Side-chain recognition between a minibinder and a bacterial ferritin-like protein

A proline set within a helix marks the binding site on this bacterial ferritin-like domain-containing protein. Serine, threonine and lysine side chains surround it, and glutamates lie farther out.

Target sequence: MKANNSLSPEELSSKLGKLFEEELKDIYWAEKALTSALPKMISKATSAELVQALEDHLAETEEQISRVEQVFQLLGKDPSAKKCEAMAGLIKEAEELMEESDEGVMRDAAIISAAQKVEHYEIASYGTLRSFAQTLGLEEAVSILDLTLEEEKNADLTLTEVAVTAVNLEAAGENEE

The 76-residue minibinder meets this surface with two helices.

Starting sequence: QKRKLSKAEKEARLERAKAIFEKSKARYEARFAKVQYNEDSPNDEEDRAAHEKELGEMIESMYEFMFKDALEDMKQ

Backbone model:
Amino acid sequence: MKANNSLSPEELSSKLGKLFEEELKDIYWAEKALTSALPKMISKATSAELVQALEDHLAETEEQISRVEQVFQLLGKDPSAKKCEAMAGLIKEAEELMEESDEGVMRDAAIISAAQKVEHYEIASYGTLRSFAQTLGLEEAVSILDLTLEEEKNADLTLTEVAVTAVNLEAAGENEE
Amino acid sequence: QKRKLSKAEKEARLERAKAIFEKSKARYEARFAKVQYNEDSPNDEEDRAAHEKELGEMIESMYEFMFKDALEDMKQ
Repeated sequence: MKANNSLSPEELSSKLGKLFEEELKDIYWAEKALTSALPKMISKATSAELVQALEDHLAETEEQISRVEQVFQLLGKDPSAKKCEAMAGLIKEAEELMEESDEGVMRDAAIISAAQKVEHYEIASYGTLRSFAQTLGLEEAVSILDLTLEEEKNADLTLTEVAVTAVNLEAAGENEE
Repeated sequence: QKRKLSKAEKEARLERAKAIFEKSKARYEARFAKVQYNEDSPNDEEDRAAHEKELGEMIESMYEFMFKDALEDMKQ
């Protein structure tokens, strides 16, 4: 049955629900794109600590994709991806920076720089999704999204620690050739 | 200055790239296999074709990126 010509409270909630779904499609695409971007970063990384951090996060990303799919199920929807132009741009810049940087600690510094931008995009995205889910009363989705948000924050902290303790100081000592 | 890699170092770079690529390709293939769930829907053929294209593009992109330096090493 078609709704009449005025908006109901349910239609207003549906508009926020549609925004939530669109943002979920965005992060779903972004997470899947990261499953190729992280291996590329790993392939170019030199520091064992950086490699380990990226490998750990790649394993988390695979779980995070499954969690996004769970959230789609909670909405009664099949998972669907919508190209995330922001993440595509961050990945493109990461690849360019890796190609332009000398192998070794300079490239490691570049990888960490790019990877932290990716993490902050994800932190913002999952924080927003969690807030929308909370407003929509989707308590199970809130719990699922919060777990991923905490993983992204921890991945960012780990990258900072690797940068500060092992990479940036050595990179600052390398001369331009 | 950058130093020239030894033959052993070039071979190690290639083997590392192979290992990372095969692991990543296997992860993609496993995820693709999960997505082929509803073969009877009217949109299944389009969805399958789009997923197959995505799979192929990502695998090709990883190959080109990961092996660029290692394959250049083998030409030396």

All structures and effects on binding described here come from computation, not experiment. Each mutant is made from, and compared with, the best design so far, called the template.

1. Asparagine replaces Lys34, a first-helix binder residue with no lasting target contact. According to the prediction, the mutant binds no differently from the template, which is kept. Asn34 is equally unengaged, and a new salt bridge from binder Arg31 to target Glu69 brings no evident benefit.

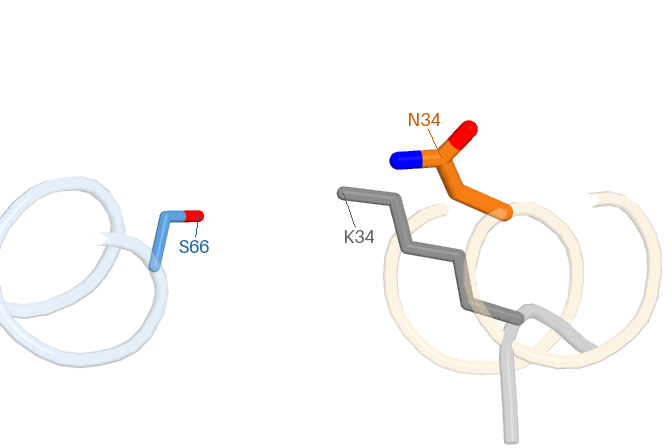
Asparagine (orange) in place of binder Lys34 (gray), with target Ser66 (blue). Only one of the repeated predictions is pictured each time, with dashes for its possible hydrogen bonds; the text goes by what most predictions agree on, which may be fewer bonds.

2. Glutamate replaces Asp69, which pairs with target Lys44 from the binder's second helix. The model says this strengthens the interface, and the mutant becomes the template. Glu69 keeps the salt bridge and also engages target Arg107, probably because the extra methylene extends the carboxylate's reach.

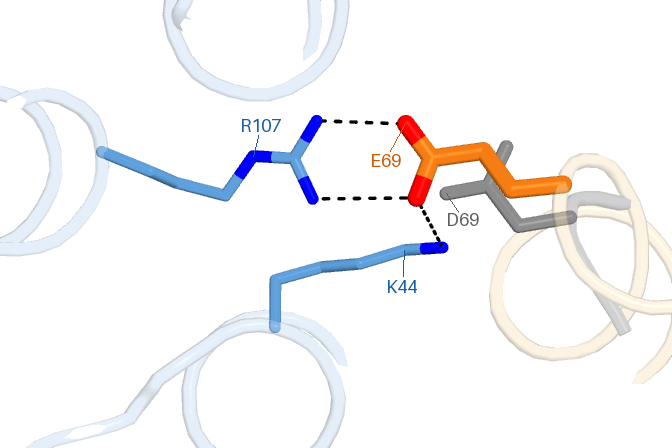
Glutamate in place of binder Asp69, with target Lys44 and Arg107.

3. Methionine replaces Tyr28 of the binder's first helix, which lies against target Thr35 and Ser36 and hydrogen-bonds to them. The binder is then predicted to grip more tightly, and Met28 is carried forward. It only grazes those residues, while binder Ile20 gains contact with target Pro39 and binder Lys23 loses its salt bridge to target Glu55. A flexible chain may fit here more easily than a ring, though the contacts alone do not explain the gain.

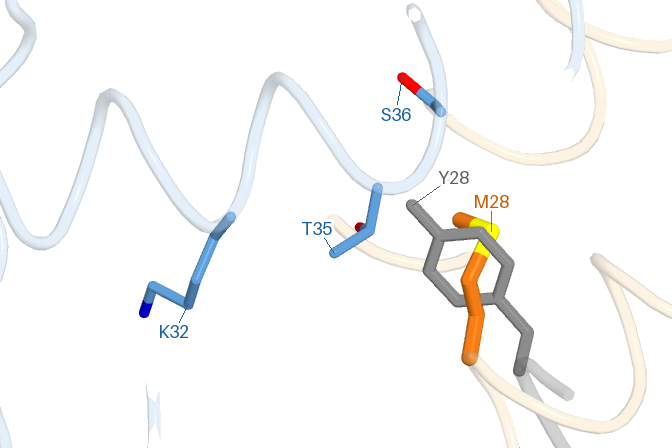
Methionine in place of binder Tyr28, with target Lys32, Thr35 and Ser36.

4. The binder takes phenylalanine in place of Arg31 and glutamine in place of Glu69. The first-helix arginine rests on target Thr35 and Ile65 and pairs with Glu62, while the glutamate bridges target Lys44 and Arg107. Together the substitutions are expected to lower affinity greatly, and neither is kept. The mutant cannot be placed reliably on the target. Lost charge pairing on both helices is a likely cause, but the blame cannot be apportioned.

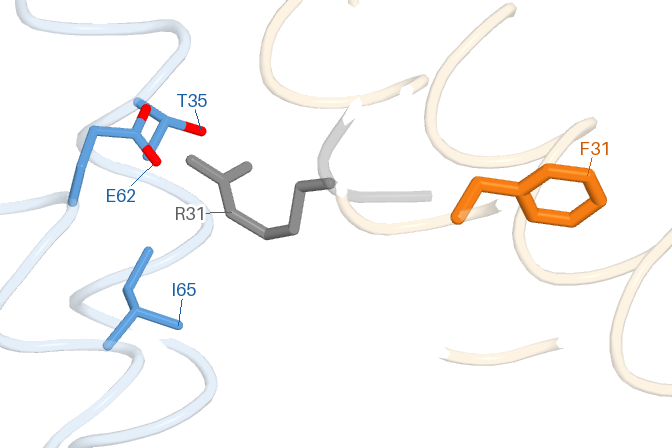
Phenylalanine in place of binder Arg31, overlaid on the template's pose, with target Thr35, Glu62 and Ile65.

5. Leucine replaces Arg16, which hydrogen-bonds from the binder's first helix to the backbone of target Ile42 and Ser43. The computed verdict is an equivalent binder, and the template stands. Leucine cannot make those bonds, and the pose shifts, bringing binder Met28, Arg31 and Tyr37 against target Thr35, Glu62 and Asp78, respectively. This packing may offset the loss.

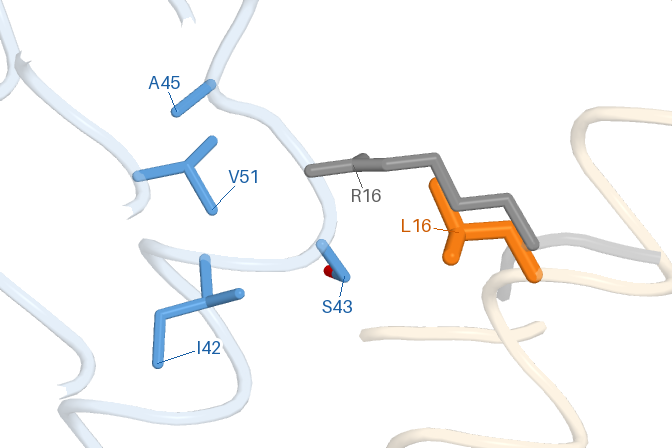
Leucine in place of binder Arg16, with target Ile42, Ser43, Ala45 and Val51.

6. In the binder's second helix, alanine replaces Asp44, which has no stable target partner, and isoleucine replaces Met66, which touches target Pro39 and Ser43. Introduced together, they improve predicted binding, and both enter the template. Ala44 stays free of the target, whereas Ile66 adds target Lys40 to the methionine's contacts. The branched chain may fit this patch more snugly, although neither substitution is tested alone.

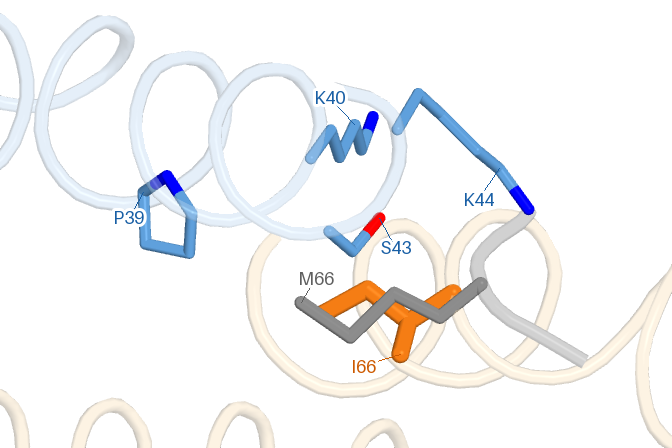
Isoleucine in place of binder Met66, with target Pro39, Lys40, Ser43 and Lys44.

7. Alanine replaces Val35, a binder loop residue without persistent target contact. By prediction, this mutant binds about as well as the template, so valine stays. Ala35 also finds no partner, and the salt bridge from binder Glu54 to target Lys32 lapses at no apparent cost.

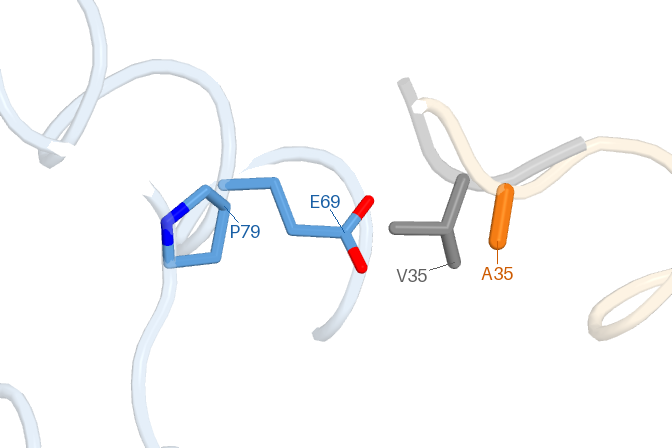
Alanine in place of binder Val35, with target Glu69 and Pro79.

8. Tryptophan replaces binder Met28, which now rests on target Thr35. The modelled interface weakens, and methionine is retained. Trp28 both touches and hydrogen-bonds to that threonine, as tyrosine does. Since both aromatics rank below methionine, the cost of accommodating a rigid ring seems to outweigh the hydrogen bond.

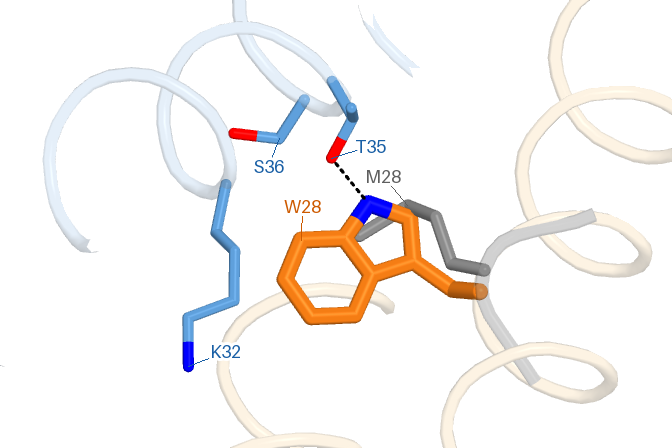
Tryptophan in place of binder Met28, with target Lys32, Thr35 and Ser36.

9. Arginine replaces Lys7, early in the binder's first helix and clear of the target. The predicted grip is about as tight as before, and the template is unchanged. Arg7 likewise touches no target residue, so the exchange presumably goes unfelt at the interface.

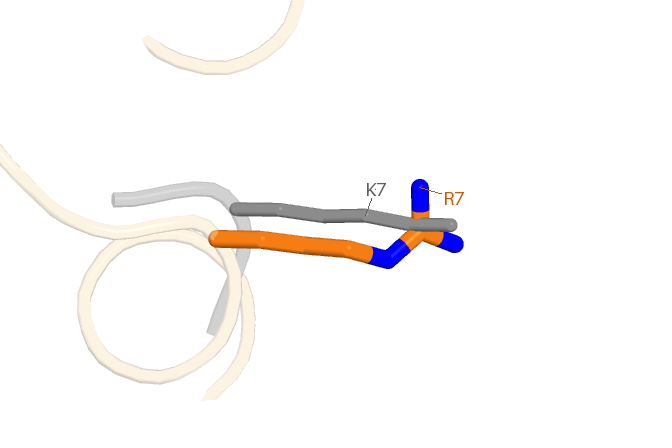
Arginine in place of binder Lys7, with no target residue near enough to draw.

10. The binder takes glutamine in place of Arg13, a first-helix partner of target Glu103, and lysine in place of the unengaged Ala44. The pair is expected to leave affinity intact and is not adopted. Gln13 merely brushes the glutamate, and binder Lys44 has no regular partner. New contacts may compensate for the lost salt bridge: binder Ser41 hydrogen-bonds to target Asp78, and binder Met58 touches target Ala33 and makes a backbone hydrogen bond to target Ser36.

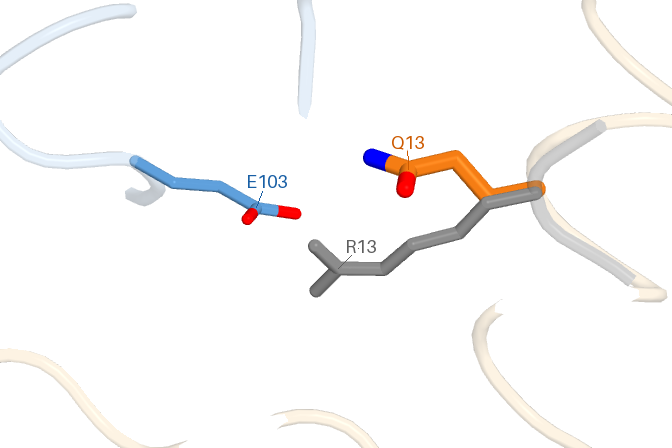
Glutamine in place of binder Arg13, with target Glu103.

11. Leucine replaces Phe65, whose ring extends from the binder's second helix among target Lys40, Lys44, Glu95, Met98 and Glu99. This substitution severely impairs predicted binding and is discarded. Leu65 gains a backbone hydrogen bond to target Lys44 but no longer reaches Met98 or Glu99. The pocket, lined by methionine and the hydrocarbon stems of charged residues, apparently needs the length and broad face of a ring.

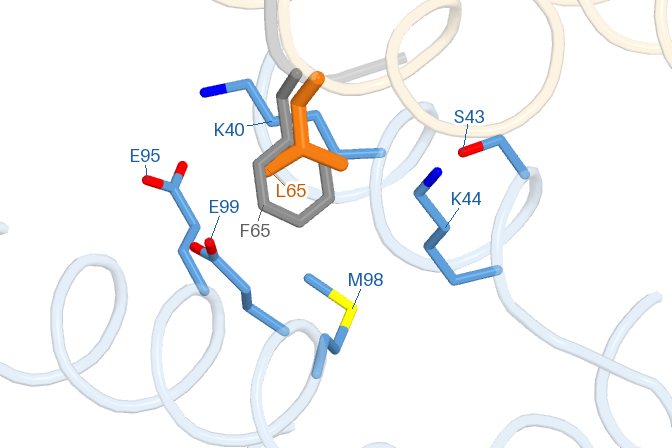
Leucine in place of binder Phe65, with target Lys40, Ser43, Lys44, Glu95, Met98 and Glu99.

12. Aspartate replaces Asn38, a binder loop residue that skims target Asp78. The prediction does not separate this mutant from the template, which is kept. Asp38 makes the same glancing contact, probably too slight for the like charges to matter.

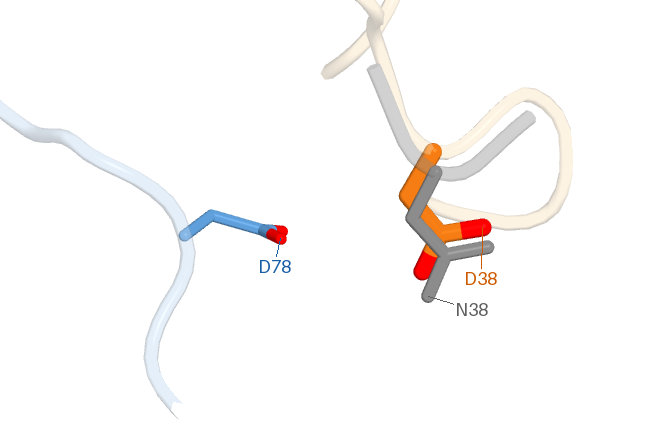
Aspartate in place of binder Asn38, with target Asp78 and the template overlaid on the mutant's pose.

13. Phenylalanine replaces Tyr37, a binder loop residue with no settled target contact. The model finds the interface about as strong, and tyrosine stays. Phe37 is also unengaged. Elsewhere, binder Met28 takes over from Met58 against target Ser36, binder Glu54 parts from target Lys32, and binder Glu69 nears the like-charged target Glu103, apparently with little net effect.

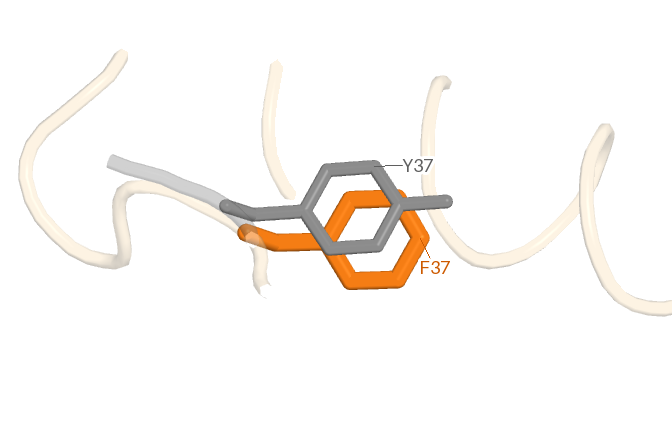
Phenylalanine in place of binder Tyr37, with the template overlaid on the mutant's pose and no target residue near enough to draw.

14. Alanine replaces Lys68, which pairs with target Glu99 from the binder's second helix. The mutant is predicted to hold on about as firmly, so the template stands. The salt bridge disappears, and binder Met28 gains contact with target Ser36. Exposed ion pairs often contribute little because water competes for both charges, which may apply here.

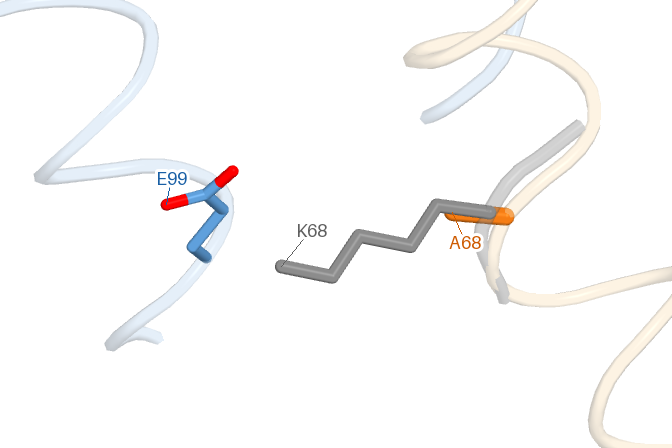
Alanine in place of binder Lys68, with target Glu99.

15. Glutamine replaces Ser61, a second-helix binder residue hydrogen-bonded to target Lys40. Affinity is expected to hold level, and serine remains. Gln61 preserves the bond, suggesting that either polar group serves. Binder Met28 again takes over from Met58 at target Ser36, and binder Glu54 releases target Lys32.

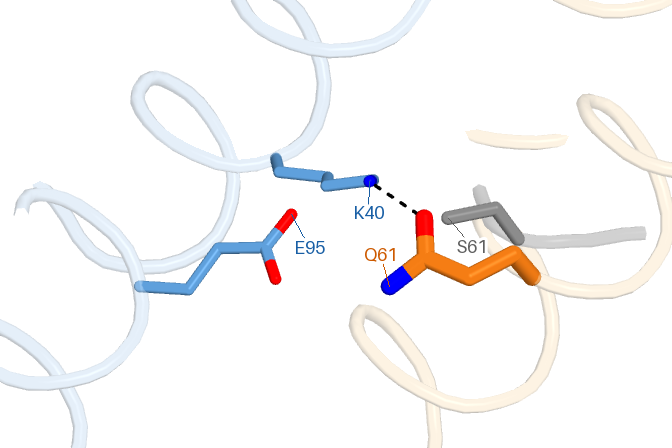
Glutamine in place of binder Ser61, with target Lys40 and Glu95.

16. The binder takes methionine in place of Ile20 and phenylalanine in place of Glu69. The first-helix isoleucine covers target Pro39, Ile42 and Ser43, and the glutamate pairs with target Lys44 and Arg107. The computed verdict is an impaired binder, and neither substitution is kept. Met20 loses target Ser43, and Phe69 trades the salt bridges for packing against target Lys44 and Glu99. Binder Arg16 loses its bonds to the target backbone, and binder Arg27 leaves target Leu58. New contacts, from binder His51 to target Lys32 and binder Met58 to target Trp29 and Ala33, seem insufficient to compensate. Either substitution, or both, could be responsible.

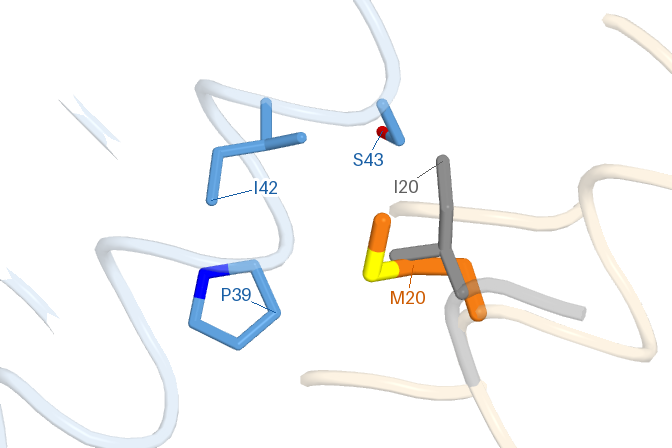
Methionine in place of binder Ile20, with target Pro39, Ile42 and Ser43.

17. The binder takes asparagine in place of Arg27 and tyrosine in place of Phe65. The first-helix arginine lies on target Leu58, pairs with Glu62 and hydrogen-bonds to the Thr35 backbone, while the phenylalanine fills the pocket at target Met98. Together the substitutions have little effect on predicted binding, and the template stays. Asn27 scarcely reaches target Glu62, but Tyr65 keeps the ring's contacts and adds backbone-mediated hydrogen bonds with target Lys44 and Glu95. Binder Met58 also hydrogen-bonds to target Ser36, and binder Glu69 leans on target Lys44. The substitutions may each be neutral, or a gain may cancel a loss.

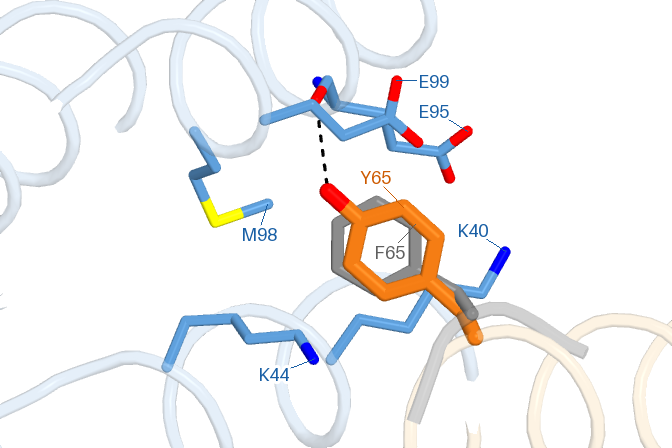
Tyrosine in place of binder Phe65, with target Lys40, Lys44, Glu95, Met98 and Glu99.

The best design of the series is mutant 6, which carries Met28, Ala44, Ile66 and Glu69. Its interface is modelled with confidence, and its predicted binding is far better than that of the starting design.

Final sequence: QKRKLSKAEKEARLERAKAIFEKSKARMEARFAKVQYNEDSPNAEEDRAAHEKELGEMIESMYEFIFKEALEDMKQ

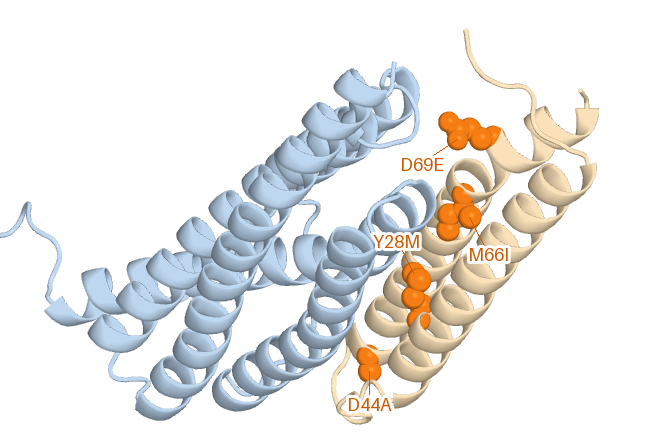
The final complex, with the target pale blue, the binder pale orange and side chains that differ from the start as orange spheres.

The predictions favor a binder that surrounds target Pro39 with mostly nonpolar side chains, here Ile20, Ser24, Met62 and Ile66, and sends an aromatic ring from position 65 toward target Met98. They prefer flexible methionine at binder position 28, beside target Thr35, and glutamate at 69, long enough to reach target Lys44 and Arg107. Binder Arg31, opposite target Glu62, appears worth keeping, though the evidence for it, as for Ile20 and Ile66, comes only from paired substitutions. The binder's loop and its charges at 7, 13, 16, 34 and 68 tolerate the changes tried. The predictions argue against shrinking binder Phe65 to leucine, placing a bulky aromatic at 28, removing the charges at 31 and 69 together, or combining Met20 with Phe69.